The target was a nucleotidyltransferase domain-containing protein from the bacterial candidate phyla: MRTKITKDDGIRIAKELKKLFVKRGYPIKELRIFGSVSRDDTNPQSDIDIAVLCSPFLKTKHDENTQFLLDSKEVDLRIQTICLHPEDLDNKYFGLAQEIKKNGIKI

The starting binder was an 84-residue minibinder: MKFLLELIKYVAFALSEIMENFSRKNYKKIKKQMKEFVDKTIEEAFKYVSPEDREEVKRVLENVLKQYRWVLENEMEKKLEEAQ

The binder met the target through its first and third helices. The first lay against a target helix carrying His62, Thr66, Leu70 and Lys73. The third ran past target Asp47 and the strand from Gln80 to Ile82, over a hydrophobic patch including Phe34 and Leu96, and on to the loop around Tyr93 and Phe94.

All complexes here were computer models, so the outcomes are predictions rather than measurements. Each mutant was compared with the parent, meaning the best design up to that point. Residues not labeled as the target's belong to the binder.

## Mutant 1: Q67Y

Gln67, in the third helix, packed against target Leu69, Gln80 and Thr81 and hydrogen-bonded to the latter two. Tyrosine here was predicted to be neutral, so the parent stayed. The pose shifted, with Tyr67 hydrogen-bonding to target His62 and touching Asn65 and Ile82. The ring apparently traded one set of contacts for another.

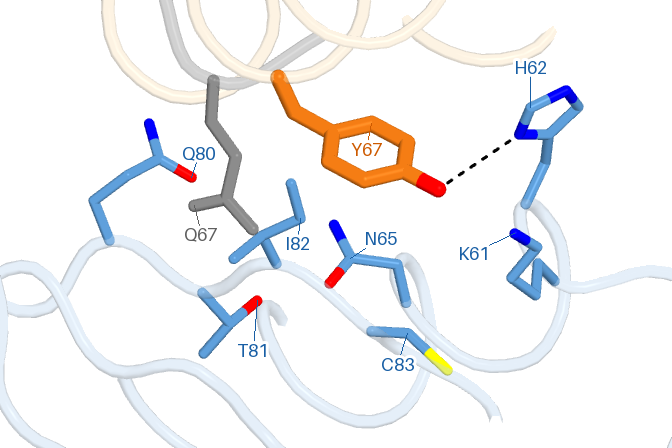
Q67Y near target His62, Asn65, Gln80, Thr81 and Ile82, with the old side chain gray, the new one orange and target residues blue. Throughout, dashed lines are the polar contacts of just the one model drawn; the text goes by what most predictions agree on, which may be fewer bonds.

## Mutant 2: W70I and V71K

Trp70 covered target Phe34, Ile82 and Leu96, while Val71 touched target Asn65. The pair was expected to reduce affinity sharply and was dropped. No reliable binding pose emerged. Losing a broad aromatic surface or placing a charge in the interface could each have been responsible.

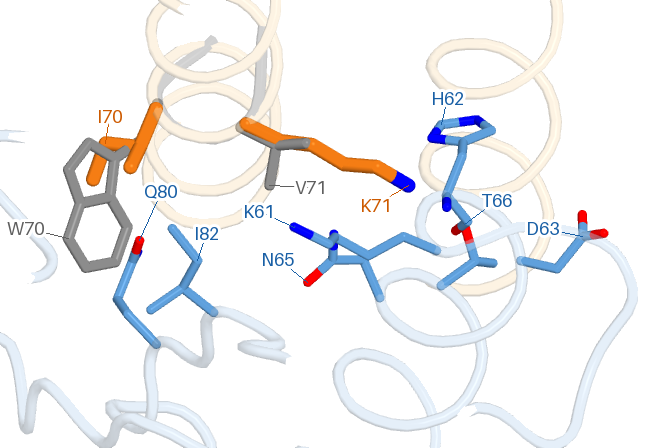
W70I and V71K laid onto the parent's pose, near target His62, Asn65, Gln80 and Ile82.

## Mutant 3: F13L

Phe13, in the first helix, rested on target Thr66 and Leu70. Leucine was predicted to leave binding about the same and was not kept. It only grazed target Thr66, suggesting that the ring's packing had contributed little.

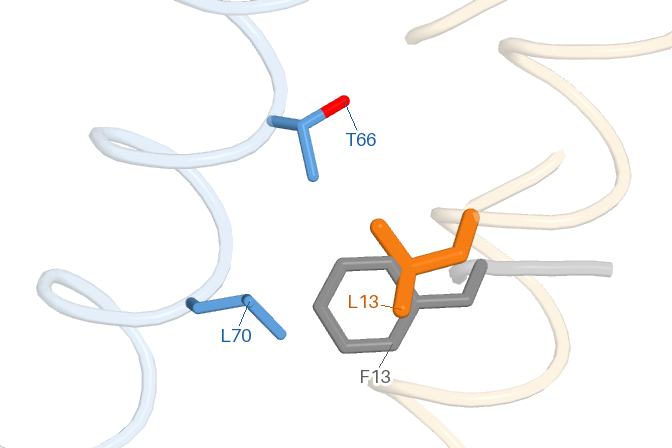
F13L beside target Thr66 and Leu70.

## Mutant 4: E75D and K78R

Glu75 formed a salt bridge with target Lys61. Lys78 sat near that same lysine and paired with target Asp88. No real change in affinity was predicted, and the parent stood. Arg78 preserved the lysine's interactions, while the shorter Asp75 made no lasting contact, so the bridge from position 75 seemed dispensable.

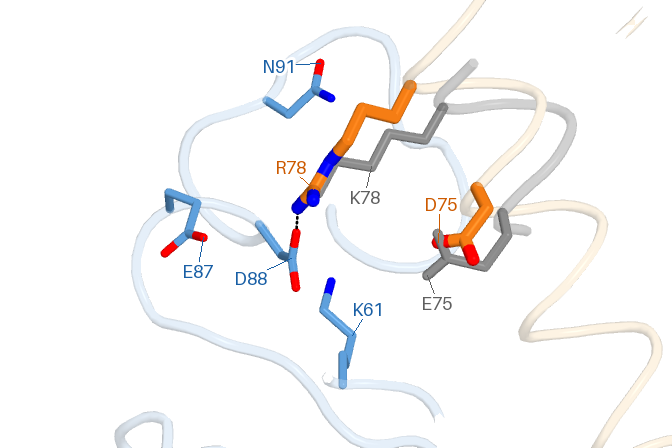
E75D and K78R near target Lys61 and Asp88.

## Mutant 5: I8P

Ile8 packed against target Lys73 from the first helix. Proline was predicted to be strongly deleterious and was discarded. The model could not place the binder with confidence. Proline lacks a backbone NH and probably disrupted the helix, so this said little about isoleucine's own contact.

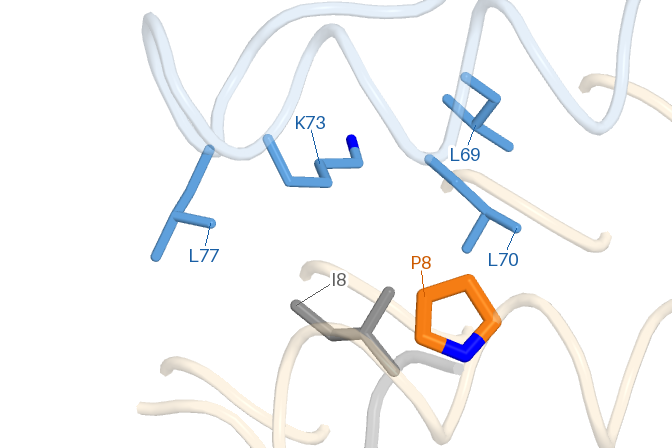
I8P near target Leu69, Leu70, Lys73 and Leu77.

## Mutant 6: K9R and E56L

Lys9 lay on target Leu70, and Glu56, in the third helix, just brushed target Leu77. This mutant was predicted to bind far worse, leaving the parent in place. Its pose was too uncertain to read, and the modest original contacts did not explain the loss.

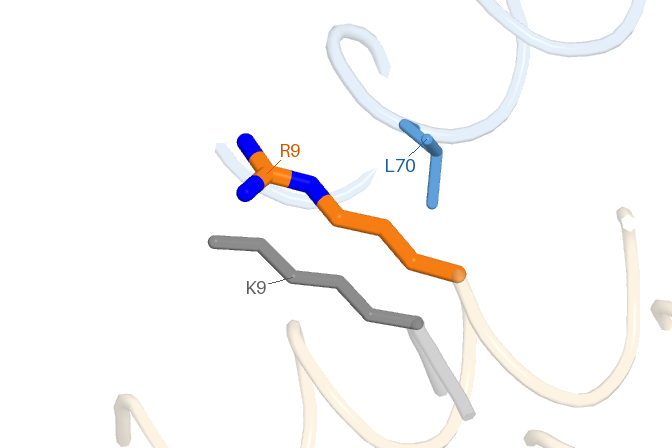
K9R beside target Leu70.

## Mutant 7: Q67T

Threonine replaced the glutamine that contacted target Leu69, Gln80 and Thr81. The mutation was predicted to be neutral and was not adopted. Thr67 packed against target Asn65 and Leu69 and hydrogen-bonded to Gln80 and the Thr81 backbone. A shorter polar side chain could apparently do much the same job.

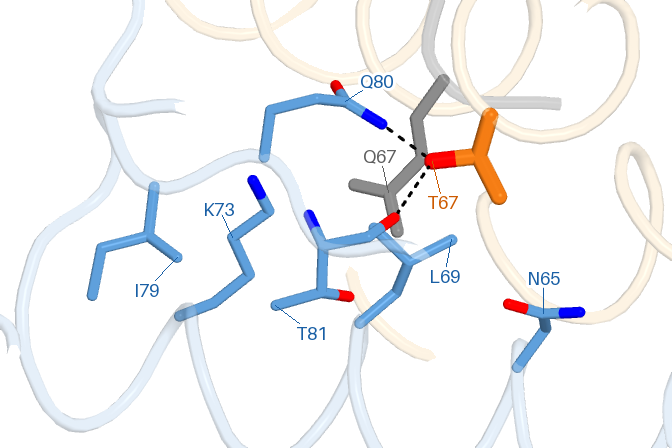
Q67T among target Asn65, Leu69, Gln80 and Thr81.

## Mutant 8: E77A

Glu77, late in the third helix, hydrogen-bonded to the backbone of target Gly95. Alanine was expected to enhance affinity greatly, and this mutant became the parent.

Ala77 packed against target Tyr93 and Phe94, and its backbone hydrogen-bonded to target Asn91. A methyl group probably let the helix settle against this aromatic loop without the cost of burying a carboxylate. The gain came even though the salt bridges from Glu75 and Lys78 disappeared.

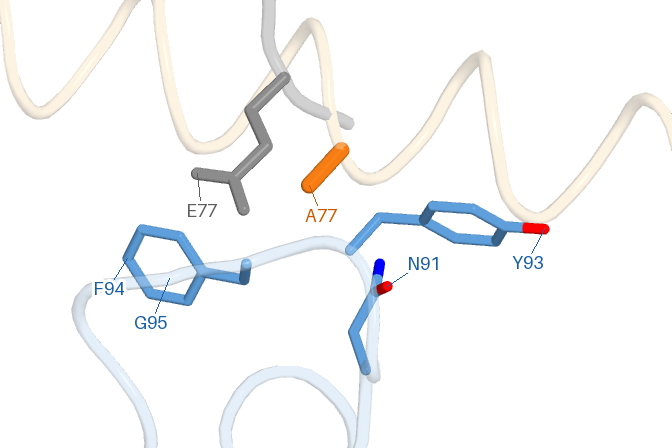
E77A against target Asn91, Tyr93, Phe94 and Gly95.

## Mutant 9: Q67T and V71M

Gln67 still contacted target Leu69, Gln80 and Thr81, and Val71 touched target Asn65. Together the mutations were predicted to improve binding, and both were carried forward.

Thr67 made the same contacts as in mutant 7, while Met71 reached target His62 as well as Asn65. Leu5 and Ile8 also gained packing on target Leu70. The earlier neutral result for Q67T hinted that methionine's longer reach mattered, but V71M was never tested alone.

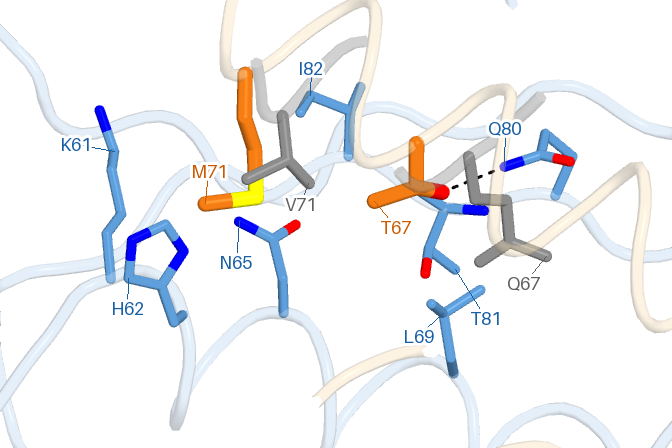
Q67T and V71M near target His62, Asn65, Leu69, Gln80 and Thr81.

## Mutant 10: N74F and E81K

In the new parent, Asn74 hydrogen-bonded to target Asp88 and touched Phe94. Glu81 hydrogen-bonded to target Asn91 and packed against it and Tyr93. The pair was predicted to weaken binding severely and was dropped.

Phe74 lay against target Lys61, Asp88 and Phe94, and Lys81 kept the glutamate's packing. Both hydrogen bonds were gone, however, and either loss could have been costly.

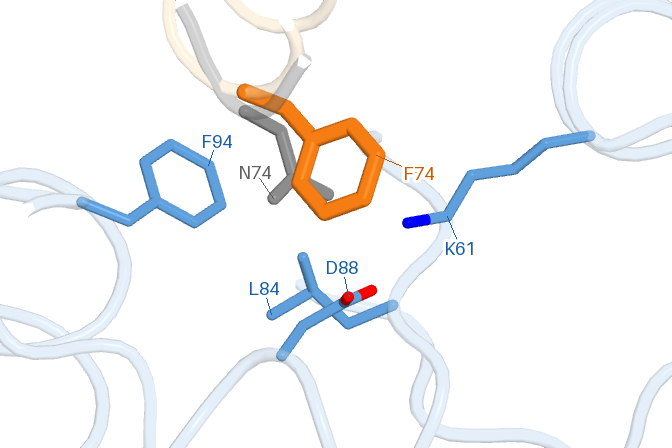
N74F near target Lys61, Asp88 and Phe94.

## Mutant 11: T67Q and N74Q

Thr67, which contacted target Asn65, Leu69, Gln80 and Thr81, reverted to glutamine. Asn74, the partner of target Asp88, was lengthened by one carbon. Predicted binding was essentially unchanged, so the parent remained.

Gln67 regained its side-chain bond to target Thr81. Gln74 gave up target Asp88 but hydrogen-bonded to Asn65 and the Cys83 backbone, which may have compensated.

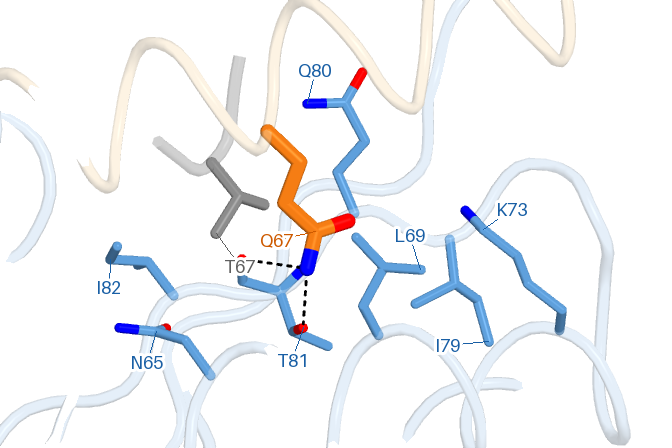
T67Q among target Asn65, Leu69, Gln80 and Thr81.

## Mutant 12: N74L and K78E

Asn74 was bonded to target Asp88, and Lys78 sat close to the like charge of target Lys61. The mutations were predicted to impair binding and were not kept.

Leu74 packed against target Lys61, Asp88 and Phe94 without a hydrogen bond. Glu78 formed a salt bridge with target Lys61 but also approached Asp88. The charge reversal thus seemed to exchange one repulsion for another.

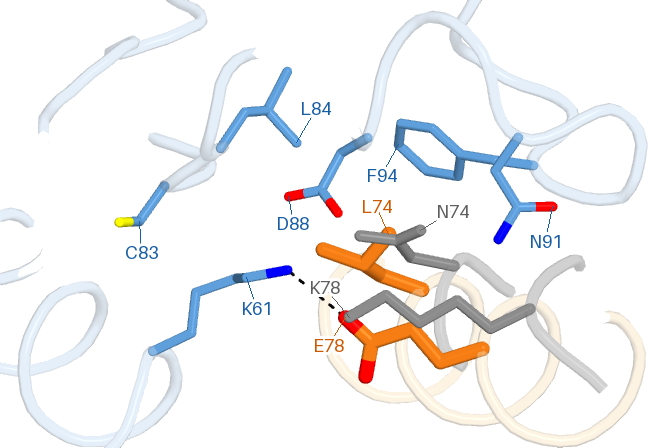
N74L and K78E near target Lys61, Asp88 and Phe94.

## Mutant 13: R59I and N74D

Arg59, early in the third helix, bonded to the backbone of target Gln45 and Ser46, paired with Asp47 and touched Arg78. Asn74 contacted target Asp88 and Phe94. A large drop in affinity was predicted, and the parent stayed.

Ile59 touched only target Arg2. Asp74 paired with target Lys61 but put a negative charge beside Asp88. That repulsion and the lost arginine contacts were both plausible causes.

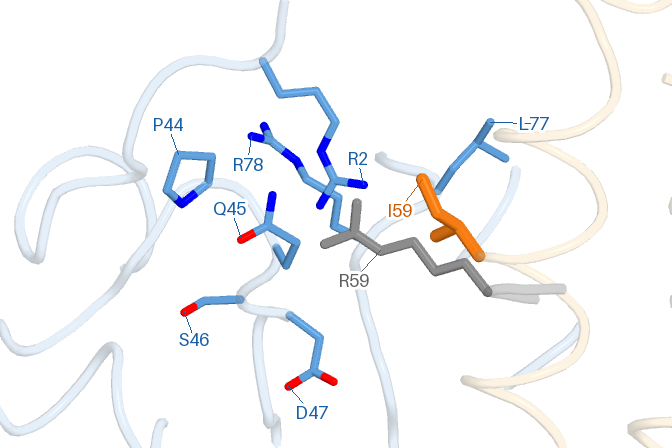
R59I near target Arg2, Gln45, Ser46, Asp47 and Arg78.

## Mutant 14: S16Y and R59S

Ser16, in the first helix, touched target His62, and Arg59 held its polar network around target Asp47. This mutant was predicted to bind better and became the parent.

Tyr16 packed against target His62, presumably with more surface than serine offered, while Ser59 hardly reached target Asp47. Neither mutation could be credited alone. Still, the arginine's network was evidently not essential, which made Asp74 the stronger suspect in mutant 13.

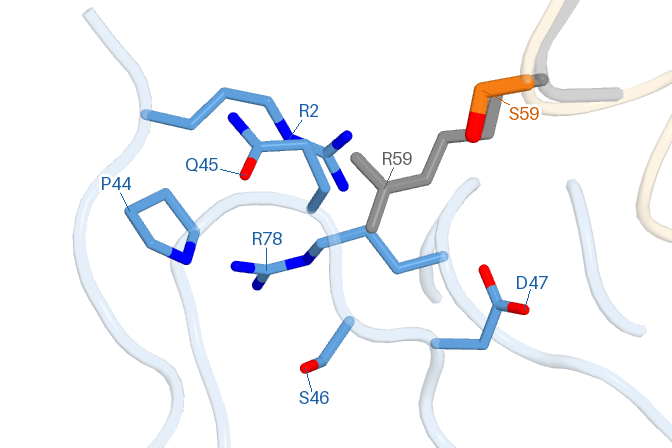
R59S near target Gln45, Ser46, Asp47 and Arg78.

## Mutant 15: N74F and E81K

This pair was tried on the updated parent, where Asn74 and Glu81 still hydrogen-bonded to target Asp88 and Asn91, respectively. It was again predicted to be highly deleterious and was discarded. Both new side chains packed against the target but made neither bond, pointing to the same explanation as in mutant 10.

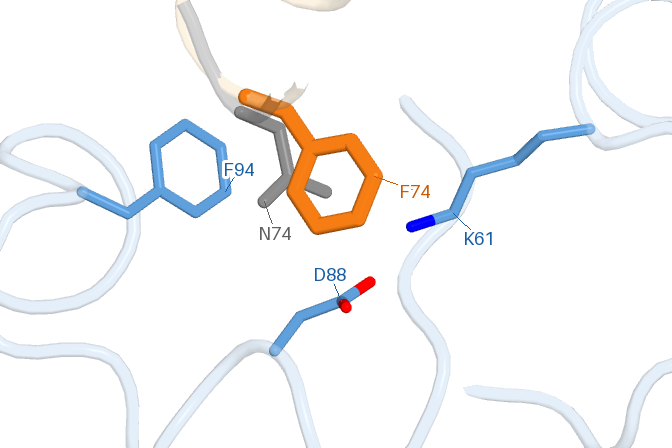
N74F beside target Lys61, Asp88 and Phe94.

## Mutant 16: K9R and K78E

Lys9 rested on target Leu70, and Lys78 remained near target Lys61. The combination was expected to reduce affinity substantially and was dropped.

Arg9 kept the contact with target Leu70, while Glu78 again sat between attractive target Lys61 and repulsive Asp88. Leu5, Ala12 and Thr67 each lost some packing. Both mutations had appeared in other unfavorable pairs, so the blame could not be divided.

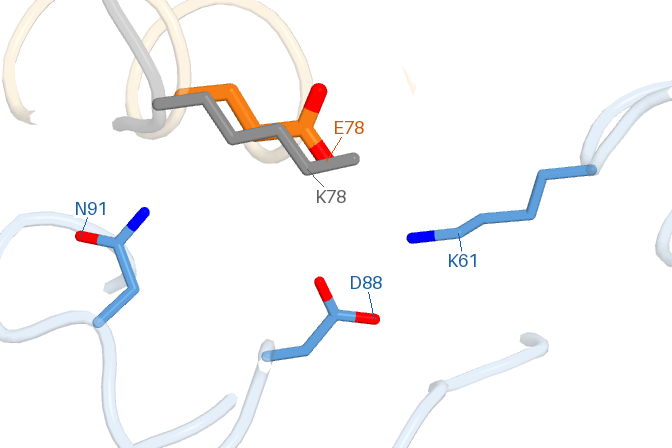
K78E near target Lys61, Asp88 and Asn91.

## Mutant 17: W70R

Trp70 by now spanned target Phe34, Asp49, Gln80, Ile82 and Leu96. Arginine was predicted to weaken binding, and the tryptophan stayed.

Arg70 still touched target Phe34 and Leu96 and formed a salt bridge with Asp49, but it lost Gln80 and Ile82. The charge pair apparently could not replace the indole's broad packing, consistent with the result for the mutant carrying the smaller Ile70.

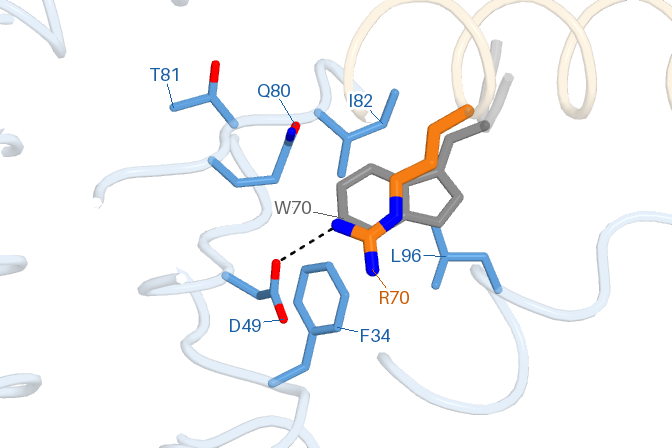
W70R among target Phe34, Asp49, Gln80, Ile82 and Leu96.

## Mutant 18: E6K and N74F

Glu6, in the first helix, had no persistent target contact, while Asn74 bonded to target Asp88 and touched Phe94. The mutant was predicted to bind much worse and was not kept.

Lys6 also stayed clear of the target, and Phe74 packed against target Asp88 and Phe94 without the hydrogen bond. Since Glu81 was intact this time, suspicion fell mainly on Phe74, though an indirect effect of E6K remained possible.

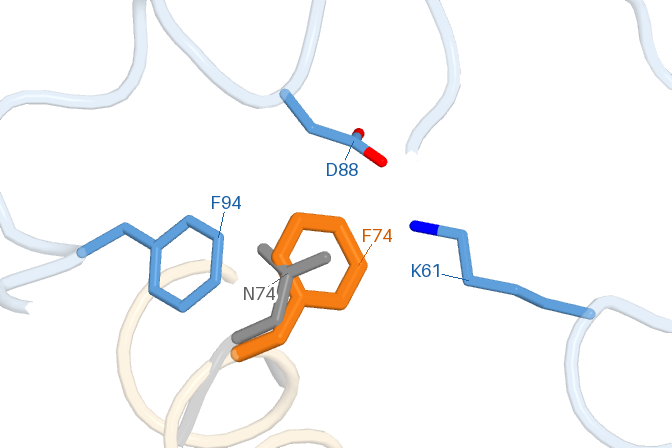
N74F near target Lys61, Asp88 and Phe94.

The best design overall was mutant 14, which carried S16Y, R59S, Q67T, V71M and E77A. It had a confidently modeled interface and was predicted to bind far better than the starting binder.

Its sequence was: MKFLLELIKYVAFALYEIMENFSRKNYKKIKKQMKEFVDKTIEEAFKYVSPEDREEVKSVLENVLKTYRWMLENEMAKKLEEAQ

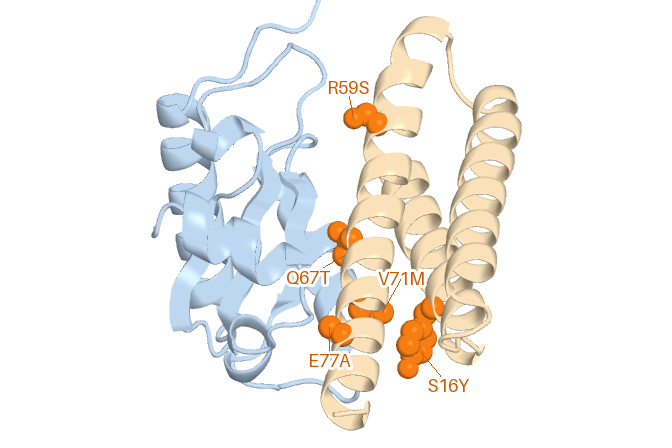
The final complex, with the target pale blue, the binder pale orange and the side chains that differ from the start as orange spheres.

For this target, the predictions favored a third helix anchored by a large aromatic side chain, Trp70, over target Phe34, Ile82 and Leu96. They also favored a small, uncharged residue at 77 against target Tyr93 and Phe94, the clearest gain from a single mutation. Position 74 seemed to need a neutral amide able to hydrogen-bond, while position 67 accepted threonine, glutamine or tyrosine.

Met71 and Tyr16, both packing against target His62, belonged to favorable pairs, although neither was tested alone. The final interface also included Tyr68 bonding to target His62 and Thr66, Lys66 pairing with target Asp47 and Asp49, and Glu81 bonding to target Asn91. In the first helix, Leu5, Ile8 and Lys9 covered target Leu70.

The predictions argued against proline at position 8 and against giving up Trp70. With less certainty, because these came only in pairs, they disfavored hydrophobic or acidic residues at 74, glutamate at 78, lysine at 81 and arginine at 9. Every mutant whose new side chain added a salt bridge was predicted to bind worse, so close packing and well-placed hydrogen bonds looked like the better guide at this site.